# A helical minibinder against a Bacteroidota cyclophilin-like domain

Target, a cyclophilin-like domain-containing protein: MKEALPFLFMLLTTMSLPMYNSHHENILQIDTIKTMKIKITAAGKIHTATMMDNVTTEAFMKMLPLSMKMFELNHNEKYCKLPQQLPGKAVRPGTIHAGDLMIWDGDYKSLVLFYKTFSSQYSYVKLGTVDNPDALAGALGSGDVEVKFEKLN

Starting binder, 90 residues: NPIEEAYEKLSNEELDDLARALHLRAMFLNQILSNAQEELEEEEEAGSEESKEIIAELKEMIAVTKEMIAVVAELEDIIERVYKKRKAAQ

Backbone model:
């Protein structure tokens, strides 16, 4: 058993070495876009978001529906604390895009809805993206806002 | 800048830990500020004699909280400069 484990690991790394090494820290975090959607309601305005296929998003979806007061931060995002931590492994995205919905790696509990595109030094797990983010900043407003998250269907 | 020099000596993992701690502090201070500003608005609308002292205390707390936020923002800016320097050296 011990002798087989190192051999199996070496075989896996040599067979996919270029791709595995270039994505080693993030190989389990590489997510694909699902057809799953959620509804996001803020100030009576409805948006939809397309959700990622990862364990973090699956755990988030099980909490829905959620209604949360979201706090303004830095004039580019709204955040709130979820009832519990989510699993997963965050990455540094470099550039955050308006409409991104993410979990911050500082506590794996802070849900963040971004409404501007900007460079960020922080790490997140991406849950999904608002489908048409252009109107999102106006709908969210400049201060704190009540936001409802629901599964579509 | 002696703080920047100290941060430049940190490993990537240590710098990431520091960045997370500062960001958490920024979120906490921002929530305190938001709550205090909301309470101030309510007291100003009330306009009672009792509100005068409460308004003064809230304004002082808001001012101190803003100063704390500015300090955290300065430290976050230093960390961002260190990250940019490391990225440019790739």
């Amino acid at each position: 058993m011990k002798e087989a484990l190192p051999f199996l690991f070496m075989l896996l790394t040599t067979m996919s070495l270029p791709m595995y090494n270039s994505h080693h820290e993030n190989i389990l975090q590489i997510d694909t876009i699902k057809t799953m959607k959620i509804k996001i309601t803020a100030a009576g305005k409805i948006h939809t978001a397309t959700m990622m296929d990862n364990v973090t998003t699956e755990a988030f979806m099980k909490m829905l529906p959620l209604s949360m007061k979201m706090f303004e931060l830095n004039h580019n995002e709204k955040y709130c604390k979820l009832p519990q931590q989510l699993p997963g492994k965050a990455v540094r995205p470099g550039t955050i895009h308006a409409g991104d919905l993410m979990i911050w790696d500082g506590d794996y509990k802070s849900l963040v809805l971004f409404y501007k595109t900007f460079s960020s030094q922080y790490s997140y797990v991406k849950l999904g993206t608002v489908d048409n983010p252009d109107a999102l900043a106006g709908a969210l407003g400049s201060g704190d806002v009540e936001v409802k998250f629901e599964k579509l269907n | 800048n002696p703080i920047e020099e100290a941060y430049e000596k940190l490993s990537n993992e240590e710098l990431d830990d520091l960045a997370r701690a500062l960001h958490l502090r920024a979120m906490f201070l921002n929530q305190i500020l938001s709550n205090a500003q909301e309470e101030l608005e309510e007291e100003e609308e009330a306009g009672s004699e009792e509100s005068k002292e409460i308004i003064a205390e809230l304004k002082e707390m808001i001012a101190v909280t803003k100063e704390m936020i500015a300090v955290v923002a300065e430290l976050e800016d230093i960390i961002e400069r260190v990250y940019k320097k490391r990225k440019a050296a790739q």

The target site spans strands and loops. It offers aromatic and aliphatic surface at Phe71, Leu73, Tyr79, Trp104 and Tyr122, interspersed with the charged Lys69, Lys81, Arg92, Asp105 and Asp144. Every structure here, and the direction of every shift in binding, comes from computation, without confirmation by measurement.

Each step changes the binder and is compared with the working design, the best one so far.

## Along helices 2 and 3

The first step makes Ile32→Phe and Glu39→Asp in helix 2. The starting binder cannot be placed reliably on the target, so neither old residue has a known partner. Predicted binding is improved, and both changes are carried forward. Neither Phe32 nor Asp39 holds a steady contact with the target, leaving the gain unexplained.

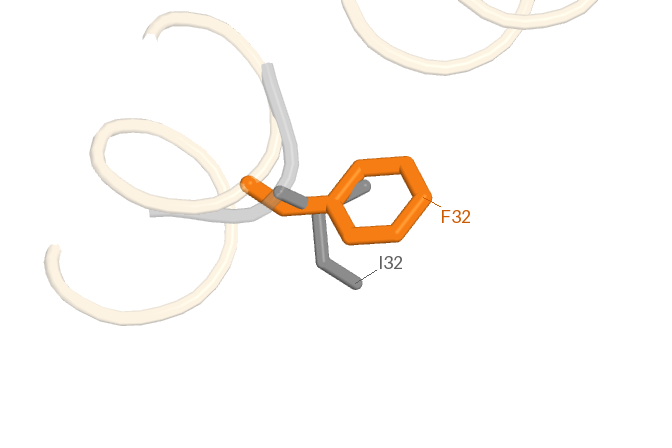
Ile32→Phe, with no target residue near enough to draw; in close-ups, old side chains are gray, new ones orange and target residues blue. Here and below, any dashes link polar atoms that lie close in one sampled model; the discussion ignores those that don't recur across predictions.

Arg20→Met replaces a helix 2 residue that lies against target Trp104 and Gly106 and forms a salt bridge with Asp105. The calculation strongly disfavors the change, and Arg20 stays. The variant has no dependable placement on the target. Methionine offers a long, flexible chain but no charge, which suggests that arginine's pairing with Asp105 helps anchor the helix.

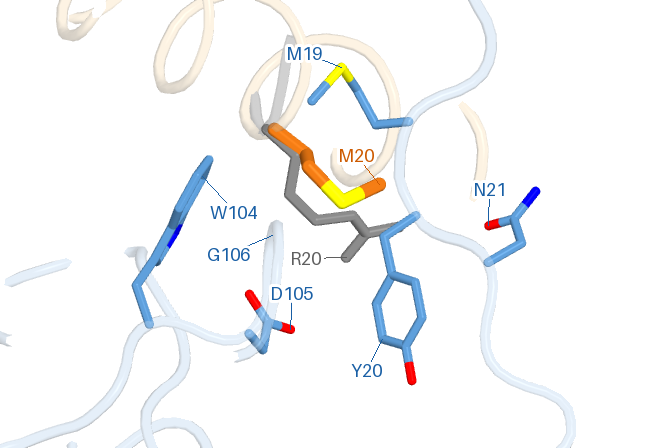
Arg20→Met beside target Trp104, Asp105 and Gly106.

Asp17→Glu lengthens an acidic helix 2 side chain that has no regular target partner. Predicted binding is essentially unchanged, and the change is not kept. Glu17 finds no partner either. A close approach between the like charges of binder Glu38 and target Asp144 disappears, without evident benefit.

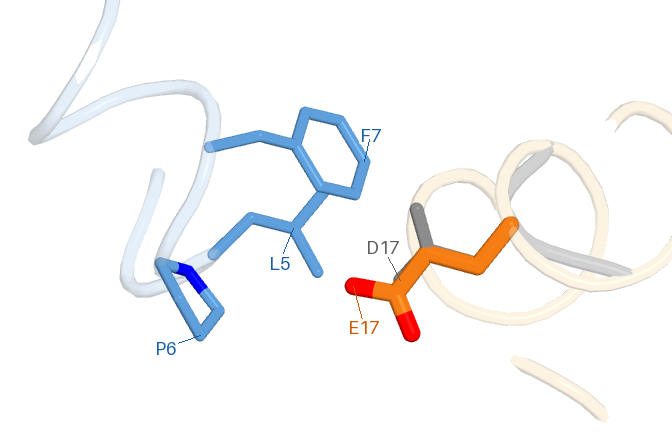
Asp17→Glu with target Leu5, Pro6 and Phe7.

Met68→Leu alters a helix 3 residue that also lacks a lasting target contact. The change is computed to be about neutral, so Met68 remains. Leu68 likewise stays out of the interface, where one nonpolar side chain probably serves as well as the other. Binder Glu38 again parts from target Asp144.

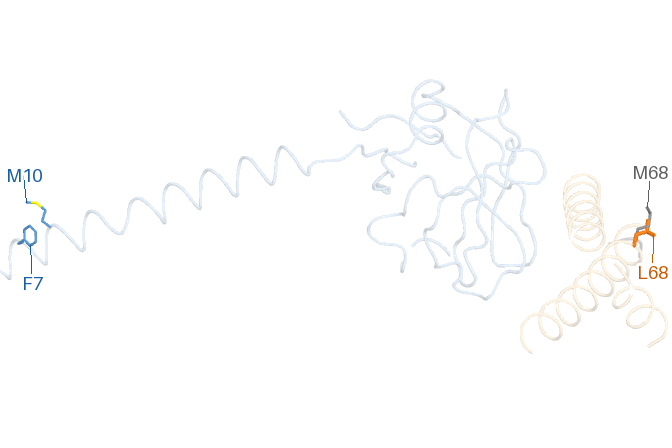
Met68→Leu with target Phe7 and Met10.

## The Phe71 patch and the binder's margins

Gln31→Met changes a helix 2 residue resting on target Phe71. Predicted binding is greatly improved, and Met31 joins the working design. It keeps Phe71 and also reaches target Tyr79 and Lys81. As the binder shifts, its Asn30 gains hydrogen bonds to target Tyr79 and the Glu72 backbone, and its Asn35 gains one to Lys69. A flexible nonpolar chain probably suits these rings and the hydrocarbon stem of lysine better than an amide does, seating the helix so that neighboring polar groups can pair.

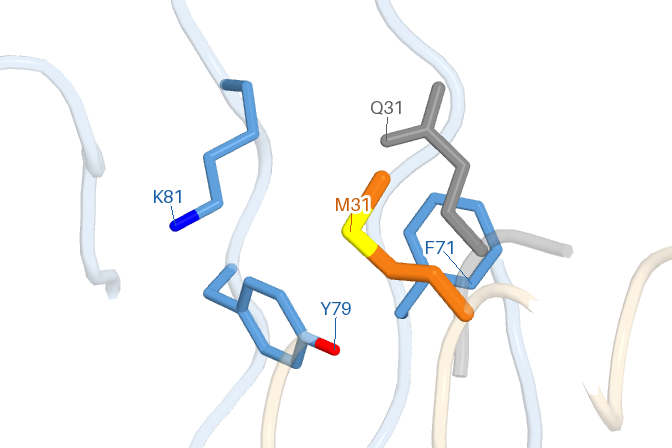
Gln31→Met among target Phe71, Tyr79 and Lys81.

The next step combines Asn12→Asp in helix 2 with Glu57→Ile and Ala73→Arg in helix 3, all at positions without steady target contacts. The calculation favors the set, and it is kept. The binder moves somewhat, but none of the new residues engages the target consistently at this stage. Binder Glu38 leaves target Asp144, yet the same relief brought no gain earlier, so the contacts offer no clear explanation.

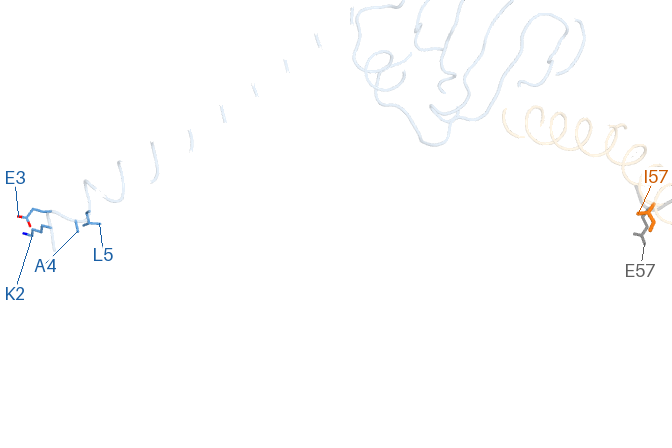
Glu57→Ile with target Lys2, Glu3, Ala4 and Leu5.

## Around Tyr122, Leu73 and Lys69

His23→Phe is tried with two reversions, Met31→Gln and Asp39→Glu. His23 sits against target Trp104 and Tyr122, Met31 covers Phe71, Tyr79 and Lys81, and Asp39 has no regular partner. Predicted binding is sharply reduced, and all three are discarded.

In the shifted complex, Phe23 adds target Leu73 and Tyr124, binder Ala19 and Glu76 meet target Tyr122, and binder Glu80 hydrogen bonds to Ser119. Gln31, however, retains only Phe71, and binder Asn30 loses its bond to Tyr79. Given the earlier result at position 31, removing methionine is the likeliest cause; Phe23 cannot be judged separately.

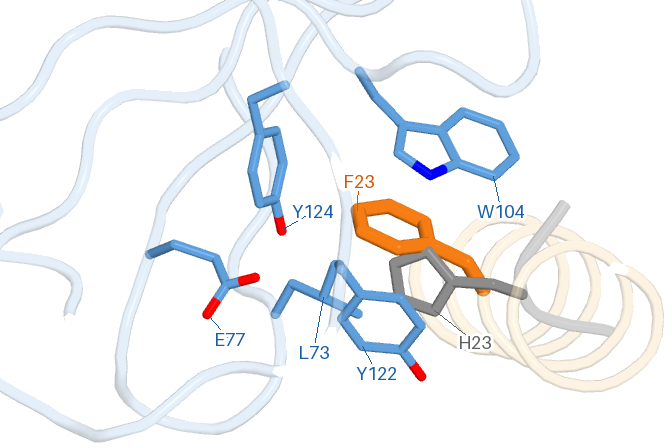
His23→Phe among target Leu73, Glu77, Trp104, Tyr122 and Tyr124.

Ala26→Leu and Phe28→Glu change two helix 2 residues that make no sustained contact with the target. The pair is computed to be favorable and enters the working design. Leu26 now reaches target Leu73, while Glu28 has no steady partner. The larger side chain plausibly buries nonpolar surface beyond alanine's reach, although replacing an unengaged aromatic ring with a charge may also contribute.

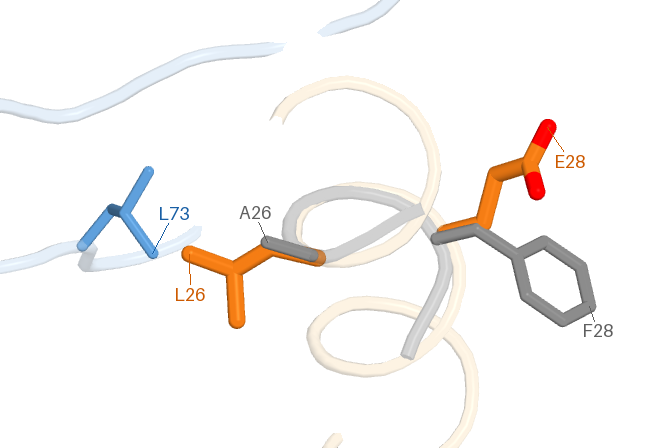
Ala26→Leu and Phe28→Glu, with target Leu73.

Glu38→Asp shortens the helix 2 residue that forms a salt bridge with target Lys69. Predicted binding is about the same, and Glu38 is retained. Asp38 preserves the bridge while lying close to the like charge of target Asp144. The flexible lysine can apparently accommodate either length of acid.

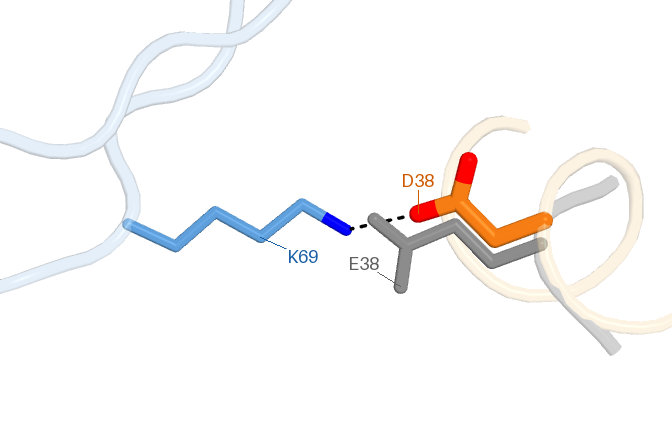
Glu38→Asp beside target Lys69.

Leu24→Val, Asn30→Tyr and Glu38→Trp come together. Leu24 leans on target Trp104, Asn30 hydrogen bonds to Tyr79 and the Glu72 backbone, and Glu38 pairs with Lys69. The combination is disfavored by the calculation and is dropped.

The binder takes a different position. Val24 only grazes target Leu73, Trp38 has no lasting partner, and Tyr30 lies against Trp104 and Gly106, hydrogen bonding to the Gly106 backbone. The bulky rings probably fail to compensate for the lost polar pairings and leucine packing, but no single change can be blamed.

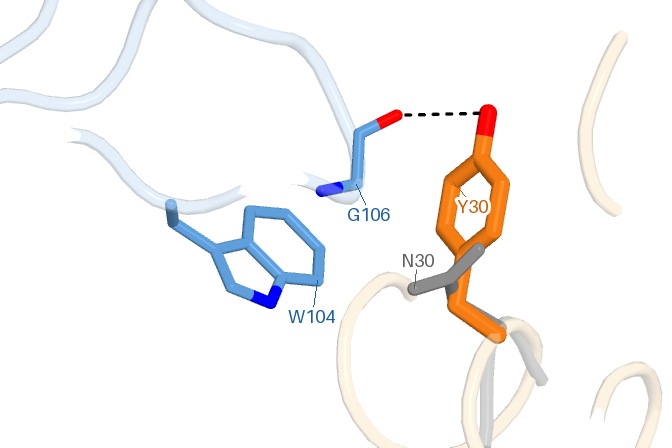
Asn30→Tyr with target Trp104 and Gly106.

## The Trp104 and Tyr79 face and its rim

Arg20→Met returns, now with Met31→Asp. Arg20 lies along target Trp104, Asp105 and Gly106 and pairs with the aspartate, while Met31 occupies the Phe71, Tyr79 and Lys81 patch. The pair is computed to be highly unfavorable and is not adopted. No reliable complex emerges. Arg20→Met did as much alone, so the effect of Asp31 is unresolved, though a short carboxylate would be expected to suit aromatic surface poorly.

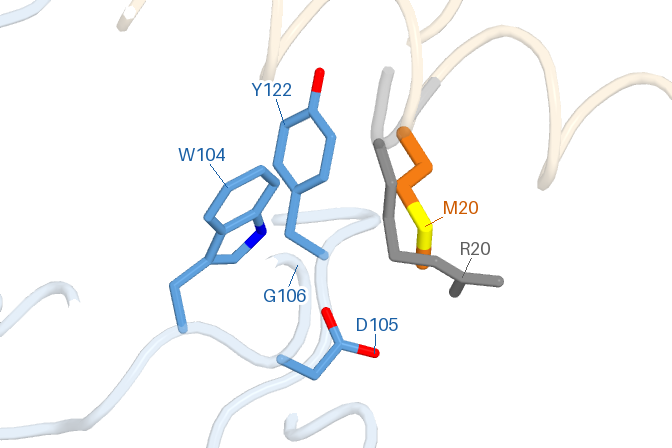
Arg20→Met with target Trp104, Asp105, Gly106 and Tyr122.

Met27→Leu changes a helix 2 residue that nestles against target Tyr79 and Trp104 and hydrogen bonds through its backbone to Tyr79. The calculation shows no real preference, and Met27 stays. Leu27 reproduces these contacts, suggesting that the position needs nonpolar bulk of about this size rather than sulfur in particular.

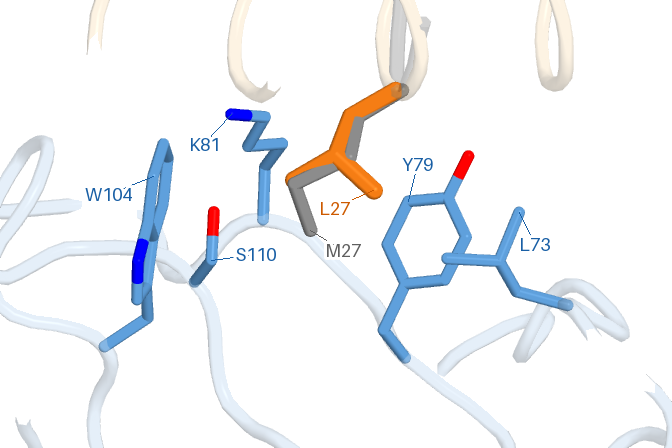
Met27→Leu among target Leu73, Tyr79, Lys81, Trp104 and Ser110.

Leu26→Ala is paired with Arg73→Ser. Leu26 touches target Leu73, and binder Arg73, in the current working design, hydrogen bonds to target Asn74. Predicted binding is reduced, so both residues are retained. Neither short replacement maintains a target contact. The result fits the earlier gain that accompanied Leu26, but the lost hydrogen bond could matter too.

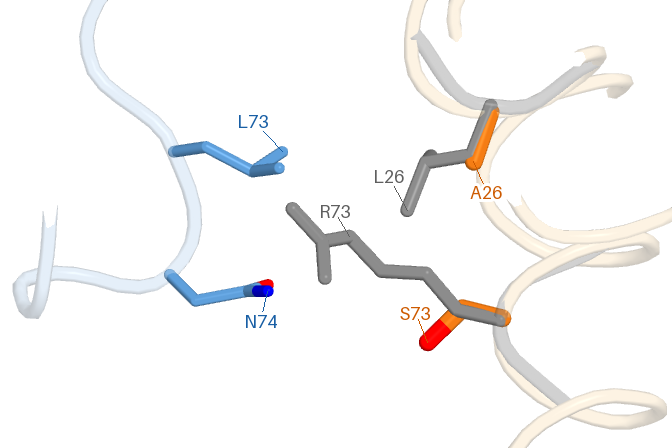
Arg73→Ser and Leu26→Ala in the binder, beside target Leu73 and Asn74.

Leu24→Ser, Met27→Glu and Ser34→Gly alter the middle of helix 2. Leu24 contacts target Trp104, Met27 meets Tyr79 and Trp104, and Ser34 rests on Phe71 while hydrogen bonding to Asp144. The calculation heavily disfavors this step, and the working design stands.

The binder settles into another arrangement, with Ser24 just brushing target Leu73 and Gly34 scarcely reaching Arg92. Glu27 lies against Trp104 and Tyr122 but loses Tyr79 and approaches the like charge of Glu77. Lost nonpolar packing, charge repulsion and glycine's tendency to loosen helices may all contribute.

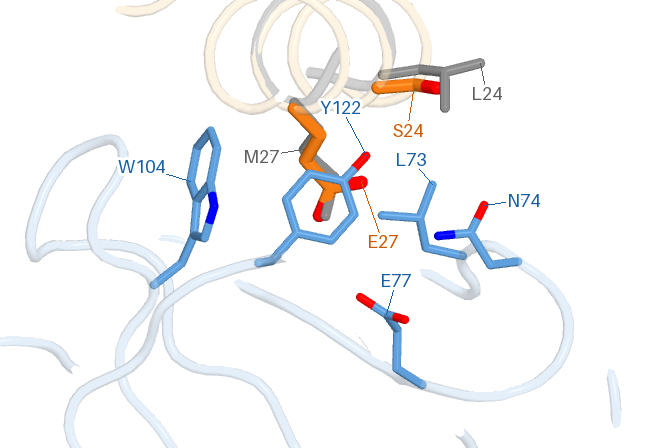
Met27→Glu and Leu24→Ser with target Leu73, Asn74, Glu77, Trp104 and Tyr122.

Arg25→Ala in helix 2 and Lys84→Ala in helix 3 remove positive charges that have no steady target partners. Predicted binding is effectively unchanged, and the alanines are not kept. Neither engages the target. Binder Glu28 gains a salt bridge with target Lys81, showing that an added ion pair need not bring a net computed gain.

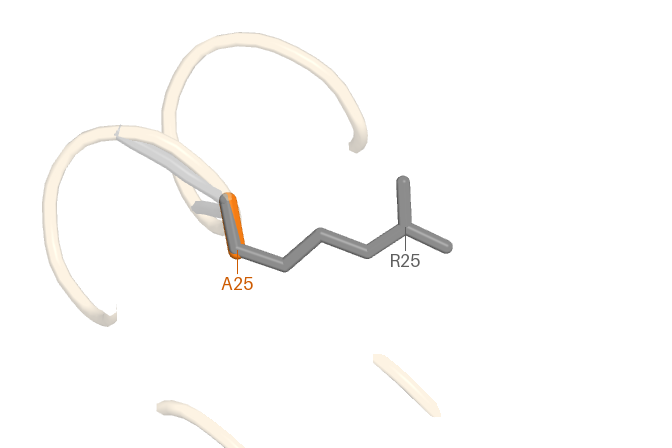
Arg25→Ala, with no target residue close enough to be drawn.

## What the target wants

The best design carries Asn12→Asp, Ala26→Leu, Phe28→Glu, Gln31→Met, Ile32→Phe, Glu39→Asp, Glu57→Ile and Ala73→Arg. Its predicted binding is greatly improved over the start, and its interface is modelled with confidence.

Final binder: NPIEEAYEKLSDEELDDLARALHLRLMELNMFLSNAQEDLEEEEEAGSEESKEIIAILKEMIAVTKEMIAVVRELEDIIERVYKKRKAAQ

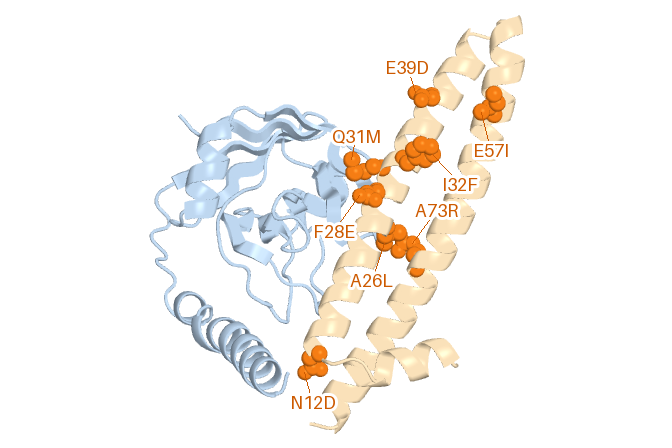
The final complex, with the target pale blue, the binder pale orange and side chains that differ from the start as orange spheres.

The predictions favor one face of helix 2 laid across the target's aromatic residues. The clearest preferences, each tested alone, are binder Arg20 against target Trp104 and Asp105, and binder Met31 against Phe71, Tyr79 and Lys81. Position 27 accepts methionine or leucine against Tyr79 and Trp104. Binder Leu24 on Trp104, Leu26 on Leu73 and His23 against Trp104 and Tyr122 extend the packing, although these were changed only in combinations.

Around this core, the favored design uses polar side chains. Binder Asn30 bonds to target Tyr79 and the Glu72 backbone, Ser34 to Asp144, and Asn35 to Lys69, which also accepts either acid at position 38. Binder Asp16 pairs with target Arg92. From helix 3, Arg73 and Glu76 hydrogen bond to target Asn74 and Tyr122, and Tyr83 rests on Gln121. Of these, only the acid at 38 was varied alone.

The calculations argue most firmly against replacing Arg20 with uncharged methionine or putting glutamine at 31. They also disfavor combinations that shrink the leucines, introduce acids at 27 or 31, or trade the polar residues at 30 and 38 for large rings.